# Side-chain changes in a minibinder against a Gammaproteobacteria peptidase

The target was a peptidase from a Gammaproteobacteria bacterium.

Target sequence: MSEIKKISINQIGTSDNSGENCSASEPFALRVLDSSMSPEFEVDHIIIIDPSITPKTGDYVLYETNNSLILREIKITDKIVLKALNSSFKELTIEDTTSVLGVVTQRSGKRRKFHKKYN

Starting binder sequence: QEIYEDDDGEKHLVKIEEGIINGRKVYRVEISRDGRPLRVTMRNKSKKEVEEQIMPLIYIPEYSNYSKLPLDPNPKDFKLLQ

Folding the sequences together gives this model.
């Protein structure tokens, strides 16, 4: 299988000049490819991720693990839990938010009714 | 350039430009809006894939502050974890 690449956010923090020398705080768009967050995020929805937002309980976050990118709902109490809205997917307990790449601020699809703002 | 009609019957002028960067095809999509165009660059995508993303982009109204980064992170590498 192909290695899941980190999105462009890593390029912002390095000397690699493949794009603008922007901070990791710039929002970006991803296409949803799996059902882990169904029904809230369906396959082929577009989501906007803002790396500058500090995650809080109830946010939807993009998380990097083992060269994979996953989308989860974060719950921050005495521990930090990443929950999939689709119950067929396992939740994760993480030690900190270092690998959270950003918070979802918008969702869009092929129809206006799929547009939603978060936060 | 083409006209895309949204669910409300509003018409959006969309320009798709093709270029080559480092031997790879790149598309720039410009969606004209009243007062302010949105421009998005897409890499490593077919023209069909680019066209399929136009309507979702039309429905994101605050994207005038949309990333200076190329719209290139493609979640096709996004995988299910157990």
């Amino acid at each position: 299988m192909s290695e899941i690449k980190k999105i462009s956010i890593n390029q912002i923090g390095t000397s690699d000049n493949s794009g603008e020398n922007c901070s990791a705080s710039e929002p970006f768009a991803l296409r949803v490819l799996d059902s882990s967050m169904s029904p809230e995020f369906e396959v082929d929805h577009i989501i906007i991720i803002d790396p500058s937002i500090t995650p809080k309980t109830g946010d939807y976050v993009l998380y990097e693990t083992n060269n994979s990118l996953i989308l989860r709902e974060i719950k921050i109490t005495d521990k930090i839990v990443l929950k999939a809205l689709n119950s067929s997917f396992k939740e994760l307990t993480i030690e900190d938010t270092t690998s959270v790449l950003g918070v979802v601020t918008q969702r869009s699809g092929k129809r206006r009714k799929f547009h939603k703002k978060y936060n | 350039q083409e006209i895309y009609e949204d669910d409300d019957g509003e018409k959006h002028l969309v320009k798709i430009e093709e270029g080559i960067i480092n031997g790879r095809k790149v598309y720039r999509v410009e969606i004209s809006r009243d007062g302010r165009p949105l421009r998005v660059t897409m890499r490593n995508k077919s023209k069909k894939e680019v066209e399929e993303q136009i309507m979702p982009l039309i429905y994101i109204p605050e994207y005038s502050n949309y990333s200076k980064l190329p719209l290139d992170p493609n979640p096709k590498d996004f995988k299910l974890l157990q």

All structures were computed models, and the binding outcomes drawn from them were predictions rather than measurements.

## Asp7→Pro + Leu80→Lys

With Asp7→Pro + Leu80→Lys, predicted affinity for the target worsened. In a binder loop, Asp7 had formed a salt bridge with target Arg111 and a hydrogen bond to the backbone of target Arg112, whereas Leu80, in the second helix, had no consistent partner. The variant could not be placed reliably. Loss of the carboxylate was a plausible cause, although the changes were not separated. The starting sequence remained the working design.

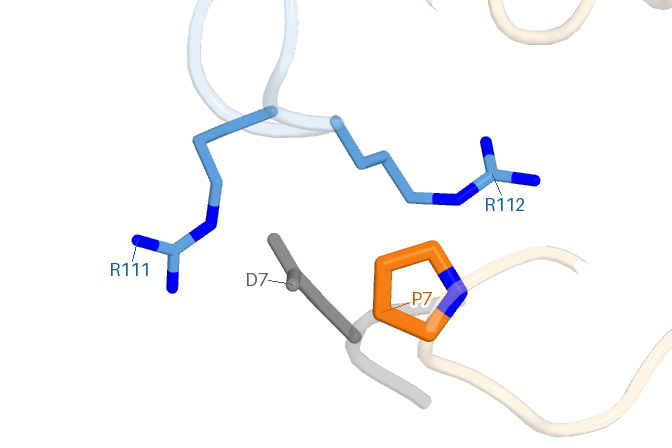
Asp7→Pro beside target Arg111 and Arg112, with the old side chain in gray, the new one in orange and target residues in blue. Each close-up shows one of several predicted models, with close polar atoms joined by dashes; the discussion ignores those that don't recur across predictions.

## Met55→Trp

The Met55→Trp variant, modelled in complex with the target, was seemingly a weaker binder. Met55, in the binder's first helix, had rested against target Lys110. With tryptophan, no dependable arrangement emerged, perhaps because a rigid indole could not fit where the flexible methionine had.

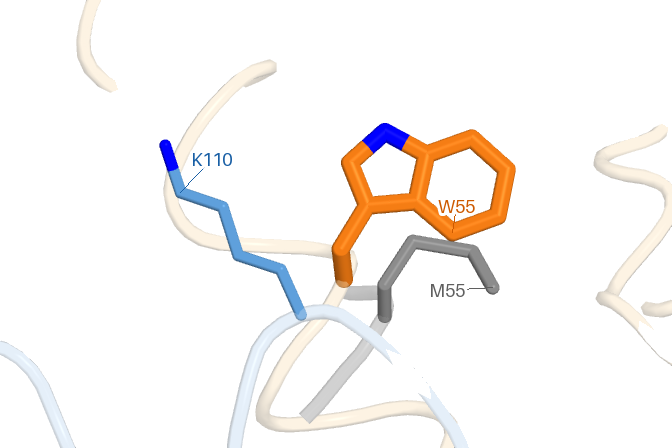
Met55→Trp beside target Lys110.

## Pro56→Leu

Introduced into this binder, Pro56→Leu was a predicted setback for binding. Pro56, also in the first helix, had nestled against target Ile46, Ser108, Gly109 and Lys110, with its backbone hydrogen-bonded to Ser108. The leucine variant's position was uncertain, suggesting that this site suited the compact ring better than a longer, branched side chain.

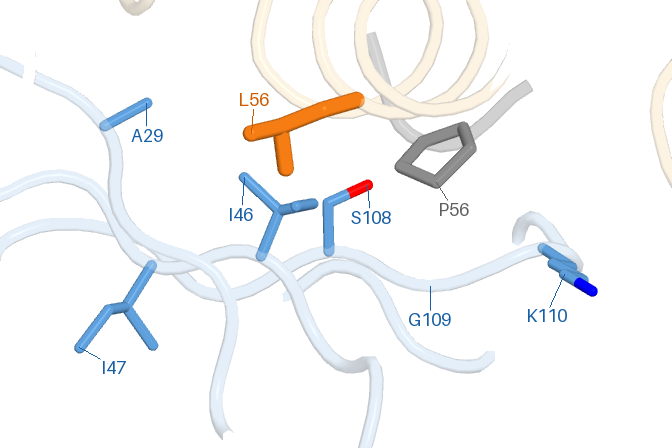
Pro56→Leu laid onto the earlier design's pose, near target Ile46, Ser108, Gly109 and Lys110.

## Asp7→Glu + Pro70→Phe

The predicted binding outcome for Asp7→Glu + Pro70→Phe, compared with the working design, was a large gain. Glu7 kept the salt bridge to target Arg111 and the bond to the Arg112 backbone, while its packing moved from Arg111 to Arg112. In the binder's fifth strand, where Pro70 had made no lasting contact, Phe70 touched target Cys22 and formed a backbone-to-backbone hydrogen bond with target Ala29.

As the binder shifted, its Leu71 reached target Leu30, and its Asp72 bonded to the backbones of target Ala29 and Arg31. This strand pairing probably outweighed the packing lost at binder Asp8, Met55 and Pro56, although neither change could be credited alone. Both were carried into the working design.

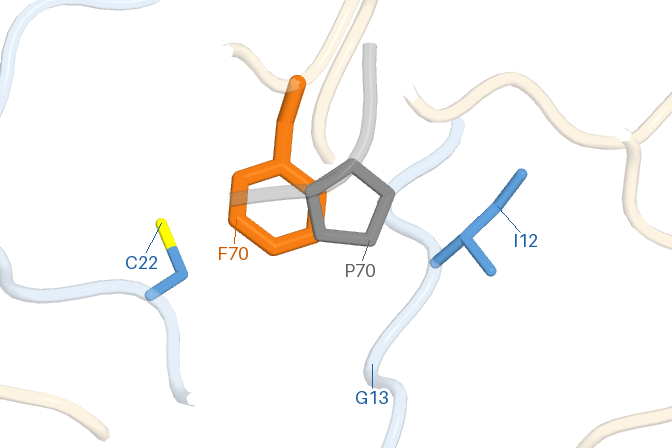
Pro70→Phe with target Ile12, Gly13 and Cys22.

## Pro56→Ser

With Pro56→Ser, computed affinity worsened sharply. Serine preserved the backbone bond to target Ser108 and the contact with Gly109, but no longer reached Ile46 or Lys110. The binder moved, and its Leu69 and Leu71 lost their packing on target Phe28 and Ala29, respectively. The hydrogen bond was apparently insufficient without the fit of the proline ring.

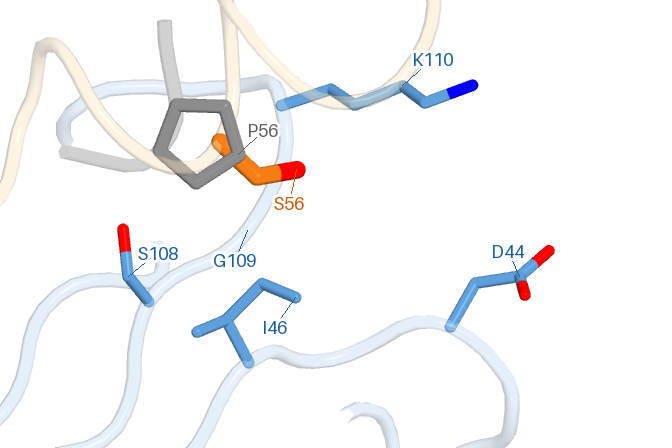
Pro56→Ser with target Ile46, Ser108, Gly109 and Lys110.

## Ile21→Leu + Phe78→Leu

In the modelled complex, the Ile21→Leu + Phe78→Leu variant appeared to bind more weakly. Ile21, in the binder's second strand, had lacked a stable contact, and Leu21 only grazed target Ile12. In the second helix, Leu78 lay against target Phe28, as Phe78 had. The binder resettled, bringing its Arg28 onto target Ile12, but these contacts did not explain the decline.

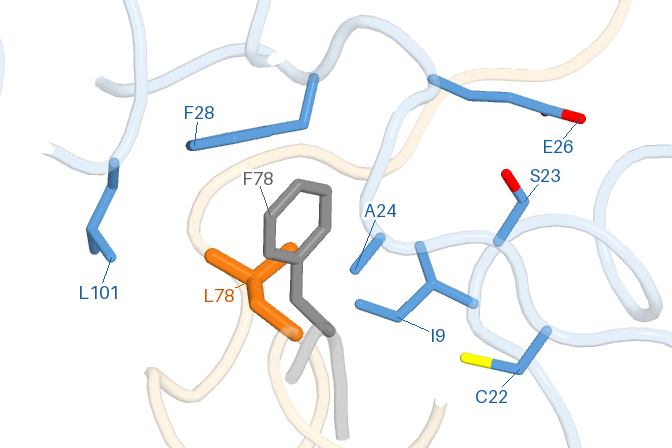
Phe78→Leu near target Ile9, Phe28 and Leu101.

## Pro56→Ala + Gln82→Phe

Introduced together, Pro56→Ala + Gln82→Phe were a major setback for predicted binding. Ala56 retained target Ile46, Gly109 and the bond to Ser108, but lost Lys110. At the binder's previously unengaged C-terminus, Phe82 found target Leu101. Meanwhile, the hydrogen bonds from binder Glu7 to target Arg112 and from binder Phe70 to target Ala29 disappeared. Given the leucine and serine results, removal of the proline was the likelier cause.

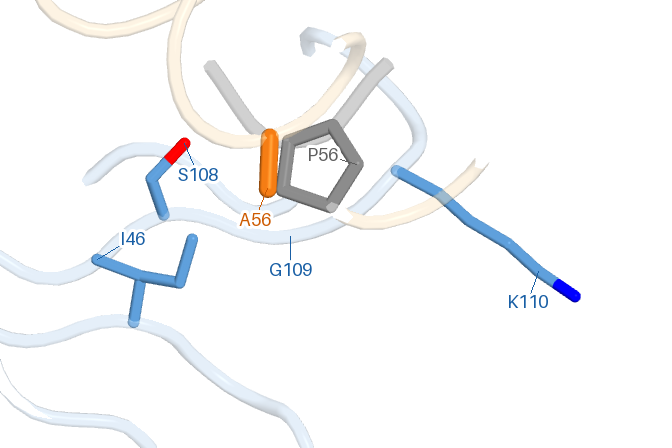
Pro56→Ala with target Ile46, Ser108, Gly109 and Lys110.

## Phe78→Leu

Against the working design, the predicted outcome for Phe78→Leu alone was essentially neutral. Leucine maintained the contact with target Phe28 despite a shift of the binder, so an aromatic ring seemed unnecessary here. This cast suspicion on Ile21→Leu in the earlier pair. The working design kept Phe78.

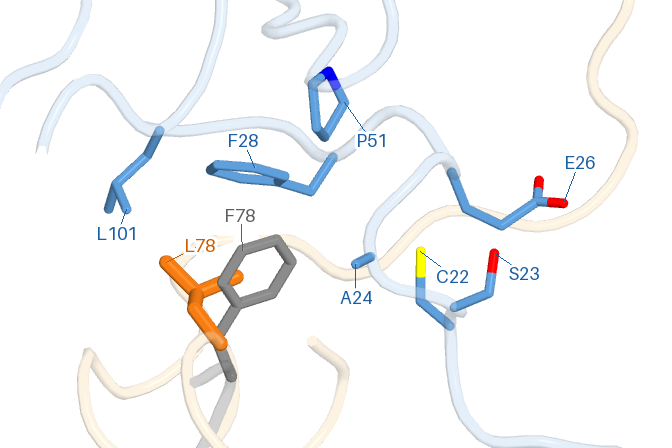
Phe78→Leu near target Phe28, Pro51 and Leu101.

## Ile21→Ala + Pro73→Ala

After Ile21→Ala + Pro73→Ala, predicted affinity fell steeply. Neither isoleucine nor alanine at binder position 21 engaged the target consistently. Binder Pro73, in the loop after the fifth strand, had leaned on target Ile9 and Phe28, and alanine gave up that packing. This loss offered the most direct explanation, but shortening Ile21 might also have loosened the binder's own fold.

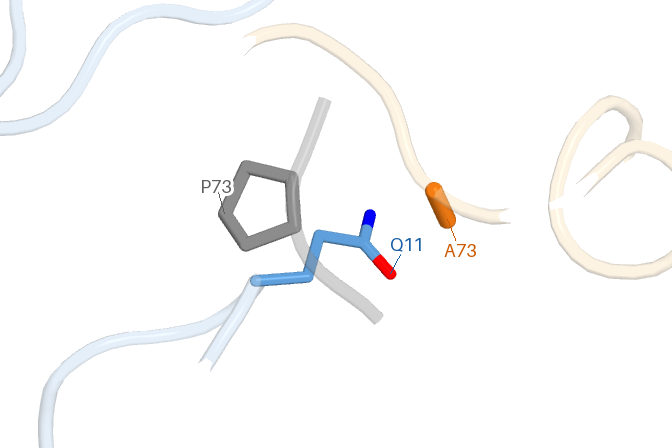
Pro73→Ala near target Gln11, with the old binder laid onto the new pose.

## Ile21→Leu

Modelled with the target, the Ile21→Leu variant was seemingly a weaker binder, in agreement with the earlier pair. Leu21 touched target Ile12 and Gly13, where isoleucine had made no regular contact, so added contact did not bring a better prediction. The β-branched isoleucine may simply have supported the binder's strand better.

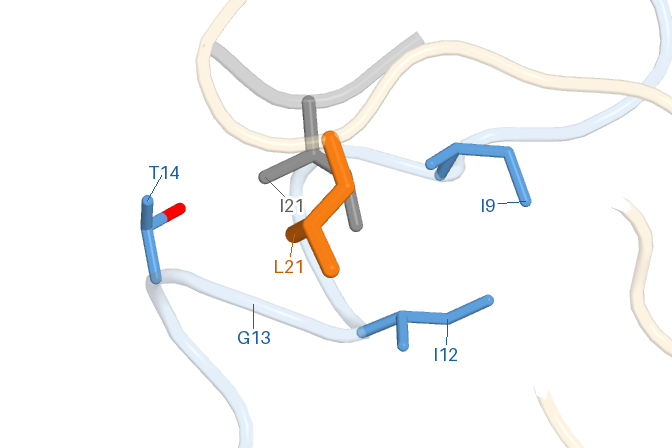
Ile21→Leu with target Ile9, Ile12, Gly13 and Thr14.

## Ile60→Asn + Asp72→Arg

In this binder, Ile60→Asn + Asp72→Arg was a severe setback for computed binding. Ile60, in the first helix, had covered target Ile48 and Ser108, while the loop residue Asp72 had bonded to the backbones of target Ala29 and Arg31. The variant gave no trustworthy complex. Either change could have been responsible, since asparagine would place a polar amide on a nonpolar patch and arginine would bring positive charge toward target Arg31.

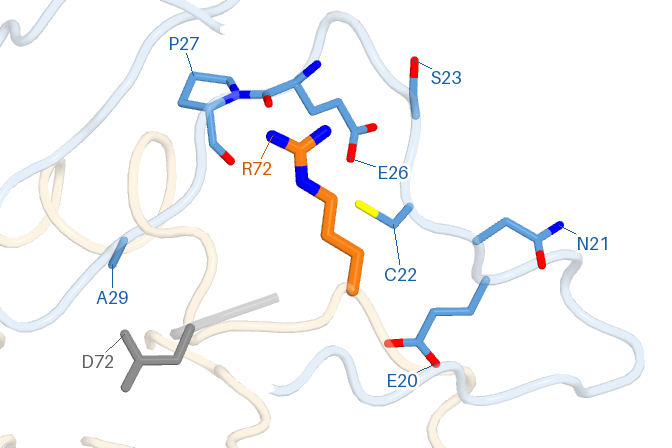
Asp72→Arg laid onto the earlier design's pose, near target Glu20, Cys22, Glu26 and Ala29.

## Asp72→Glu + Phe78→Ala

The predicted outcome for Asp72→Glu + Phe78→Ala, relative to the working design, was a heavy loss. Glu72 conserved the charge but merely brushed target Leu30 and Arg31, without the hydrogen bonds of aspartate. Ala78 no longer reached target Phe28, and binder Pro73 lost that contact too. Both an overlong acid and an undersized nonpolar side chain may have contributed.

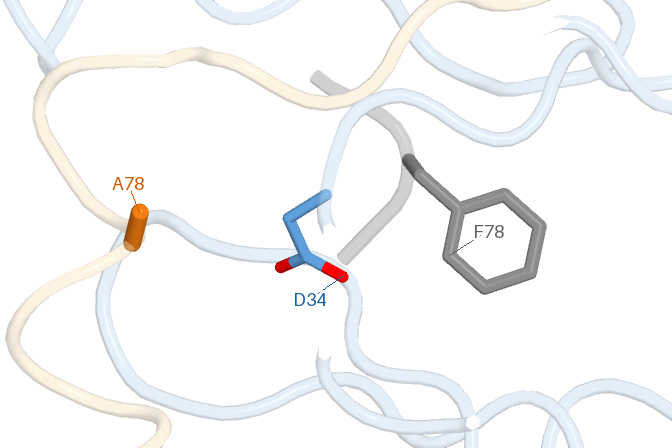
Phe78→Ala near target Asp34, with the old binder laid onto the new pose.

## Asn74→Pro + Phe78→Leu

With Asn74→Pro + Phe78→Leu, expected affinity worsened. The binder's loop residue Asn74 had only skimmed target Ile9. Pro74 instead met target Phe28, while Leu78 moved to target Cys22, Ser23 and Ala24, and binder Asp72 lost its bond to target Arg31. Because Phe78→Leu alone had been neutral, the proline probably distorted the loop, at least in this combination.

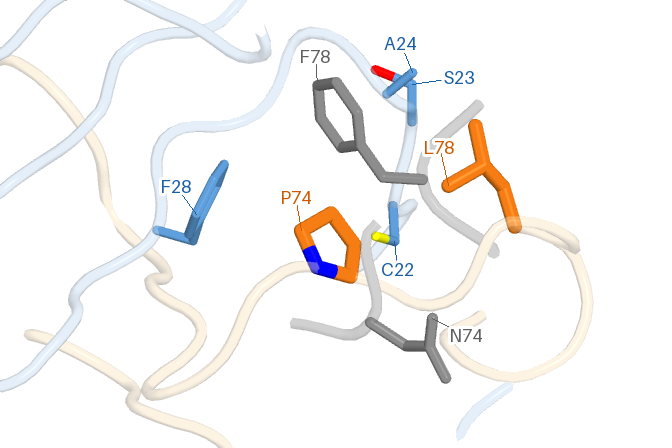
Asn74→Pro + Phe78→Leu near target Cys22, Ser23, Ala24 and Phe28, with the old binder laid onto the new pose.

## Asp6→Leu

The Asp6→Leu variant appeared, when modelled, to be a far weaker binder. Asp6, in the binder's first strand, had formed a salt bridge with target Arg112, which leucine could not replace. No well-defined binding position remained, suggesting that this charge pair was an important anchor.

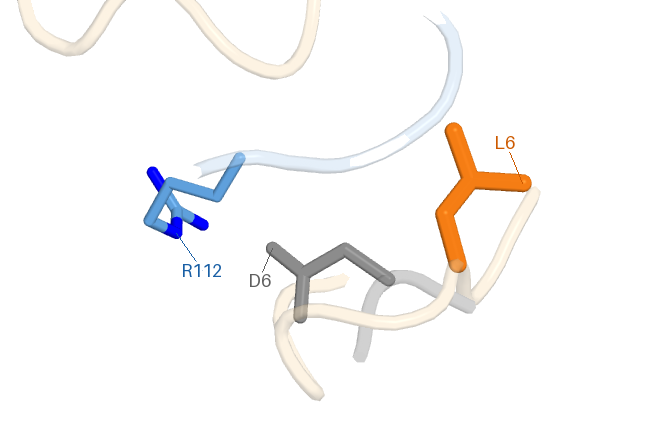
Asp6→Leu laid onto the earlier design's pose, beside target Arg112.

## Lys45→Trp + Tyr63→Trp

Introduced into the working design, Lys45→Trp + Tyr63→Trp was a predicted setback. Lys45, in a binder loop, had sat near the similarly charged target Arg31, and Trp45 packed against that arginine instead. In the first helix, however, Trp63 lost the contact that tyrosine had made with target Ile48. Binder Asp72 also lost its bond to target Arg31, and binder Pro73 left target Phe28. These losses seemingly exceeded any relief of repulsion.

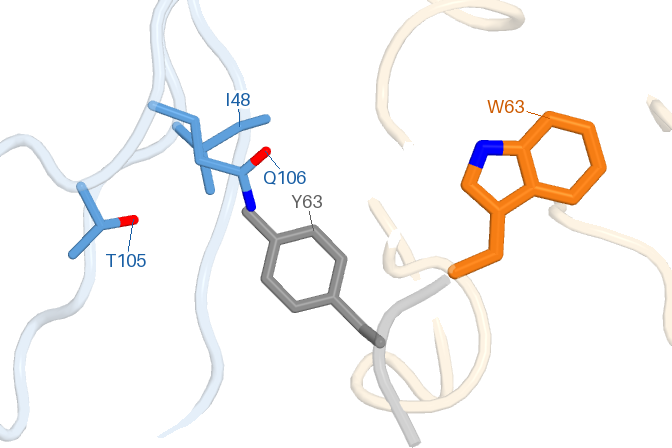
Tyr63→Trp with target Ile48, Thr105 and Gln106.

## Pro61→His

The computed binding outcome for Pro61→His, set against the working design, was a large gain. Pro61, in the first helix, had touched target His115, whereas histidine had no persistent partner, so the benefit appeared indirect. The binder repositioned: its Glu10 gained a salt bridge with target Arg112, its Pro56 regained packing on target Ser108, and its Glu7 packed against target Arg111 rather than Arg112. Removing a proline, which lacks a backbone amide hydrogen, may have let the helix settle more favorably. His61 joined the working design.

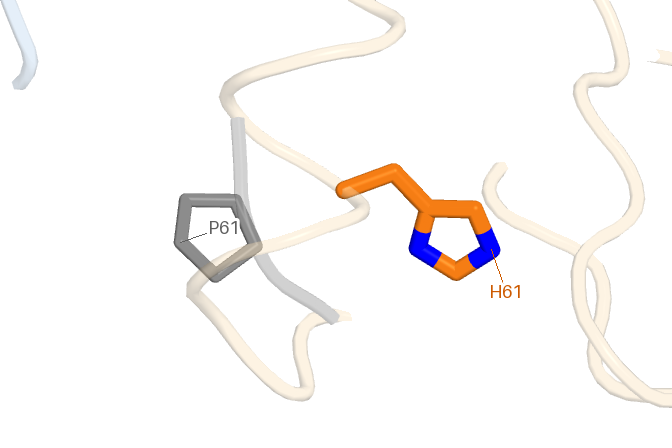
Pro61→His, with the old binder laid onto the new pose and no target residue close enough to be drawn.

## Asn22→Tyr + Phe78→Val

With Asn22→Tyr + Phe78→Val, predicted affinity was roughly maintained. Position 22, in a binder loop, had no settled contact with either side chain. Val78 kept target Phe28 and also reached Leu101, consistent with this site accepting several hydrophobic shapes. Neither change was carried forward.

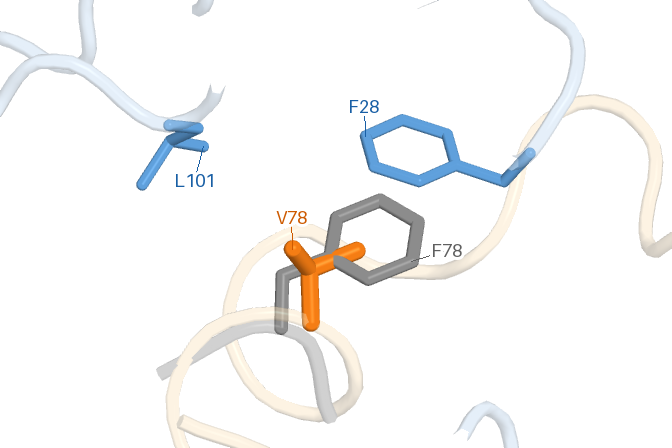
Phe78→Val with target Phe28 and Leu101.

## The resulting design and the target's preferences

The best design combined Asp7→Glu + Pro61→His + Pro70→Phe. Its interface was modelled with confidence, and it was predicted to bind far better than the starting design.

Final binder sequence: QEIYEDEDGEKHLVKIEEGIINGRKVYRVEISRDGRPLRVTMRNKSKKEVEEQIMPLIYIHEYSNYSKLFLDPNPKDFKLLQ

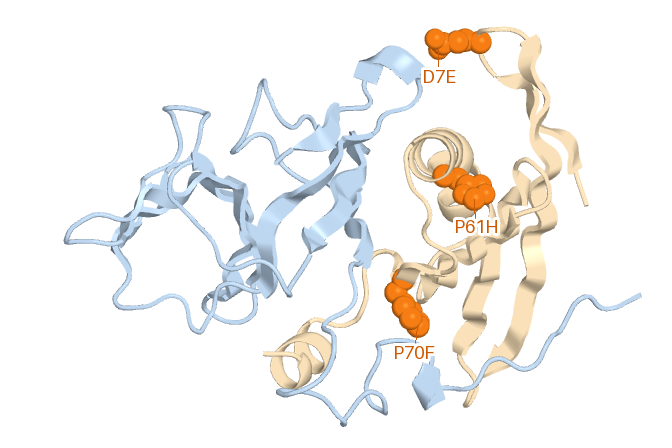
The final complex, with the target in pale blue, the binder in pale orange and the changed side chains Glu7, His61 and Phe70 as orange spheres.

The predictions favored acidic side chains facing target Arg111 and Arg112, supplied in the final design by binder Asp6, Glu7, Asp8, Glu10 and Glu62. Variants lacking the acid at position 6 or 7 fared worse. In the first helix, the models favored Pro56 against target Ile46 and Ser108 to Lys110, with Tyr59 along the basic stretch and nonpolar Ile60 on target Ile48. Proline's value depended on its position: every variant replacing Pro56 declined, whereas histidine was much preferred at 61.

The models also favored backbone pairing of binder Phe70 and Asp72 with target Ala29, supported by hydrophobic packing from binder Leu69, Leu71 and Pro73. Binder position 78 accepted phenylalanine, leucine or, in a paired change, valine against target Phe28, while position 21 did best as isoleucine. The predictions argued against tryptophan at binder position 55 and, less certainly because the changes came in pairs, against asparagine at 60, tryptophan at 63, longer side chains at 72, proline at 74 and alanine at 73 or 78.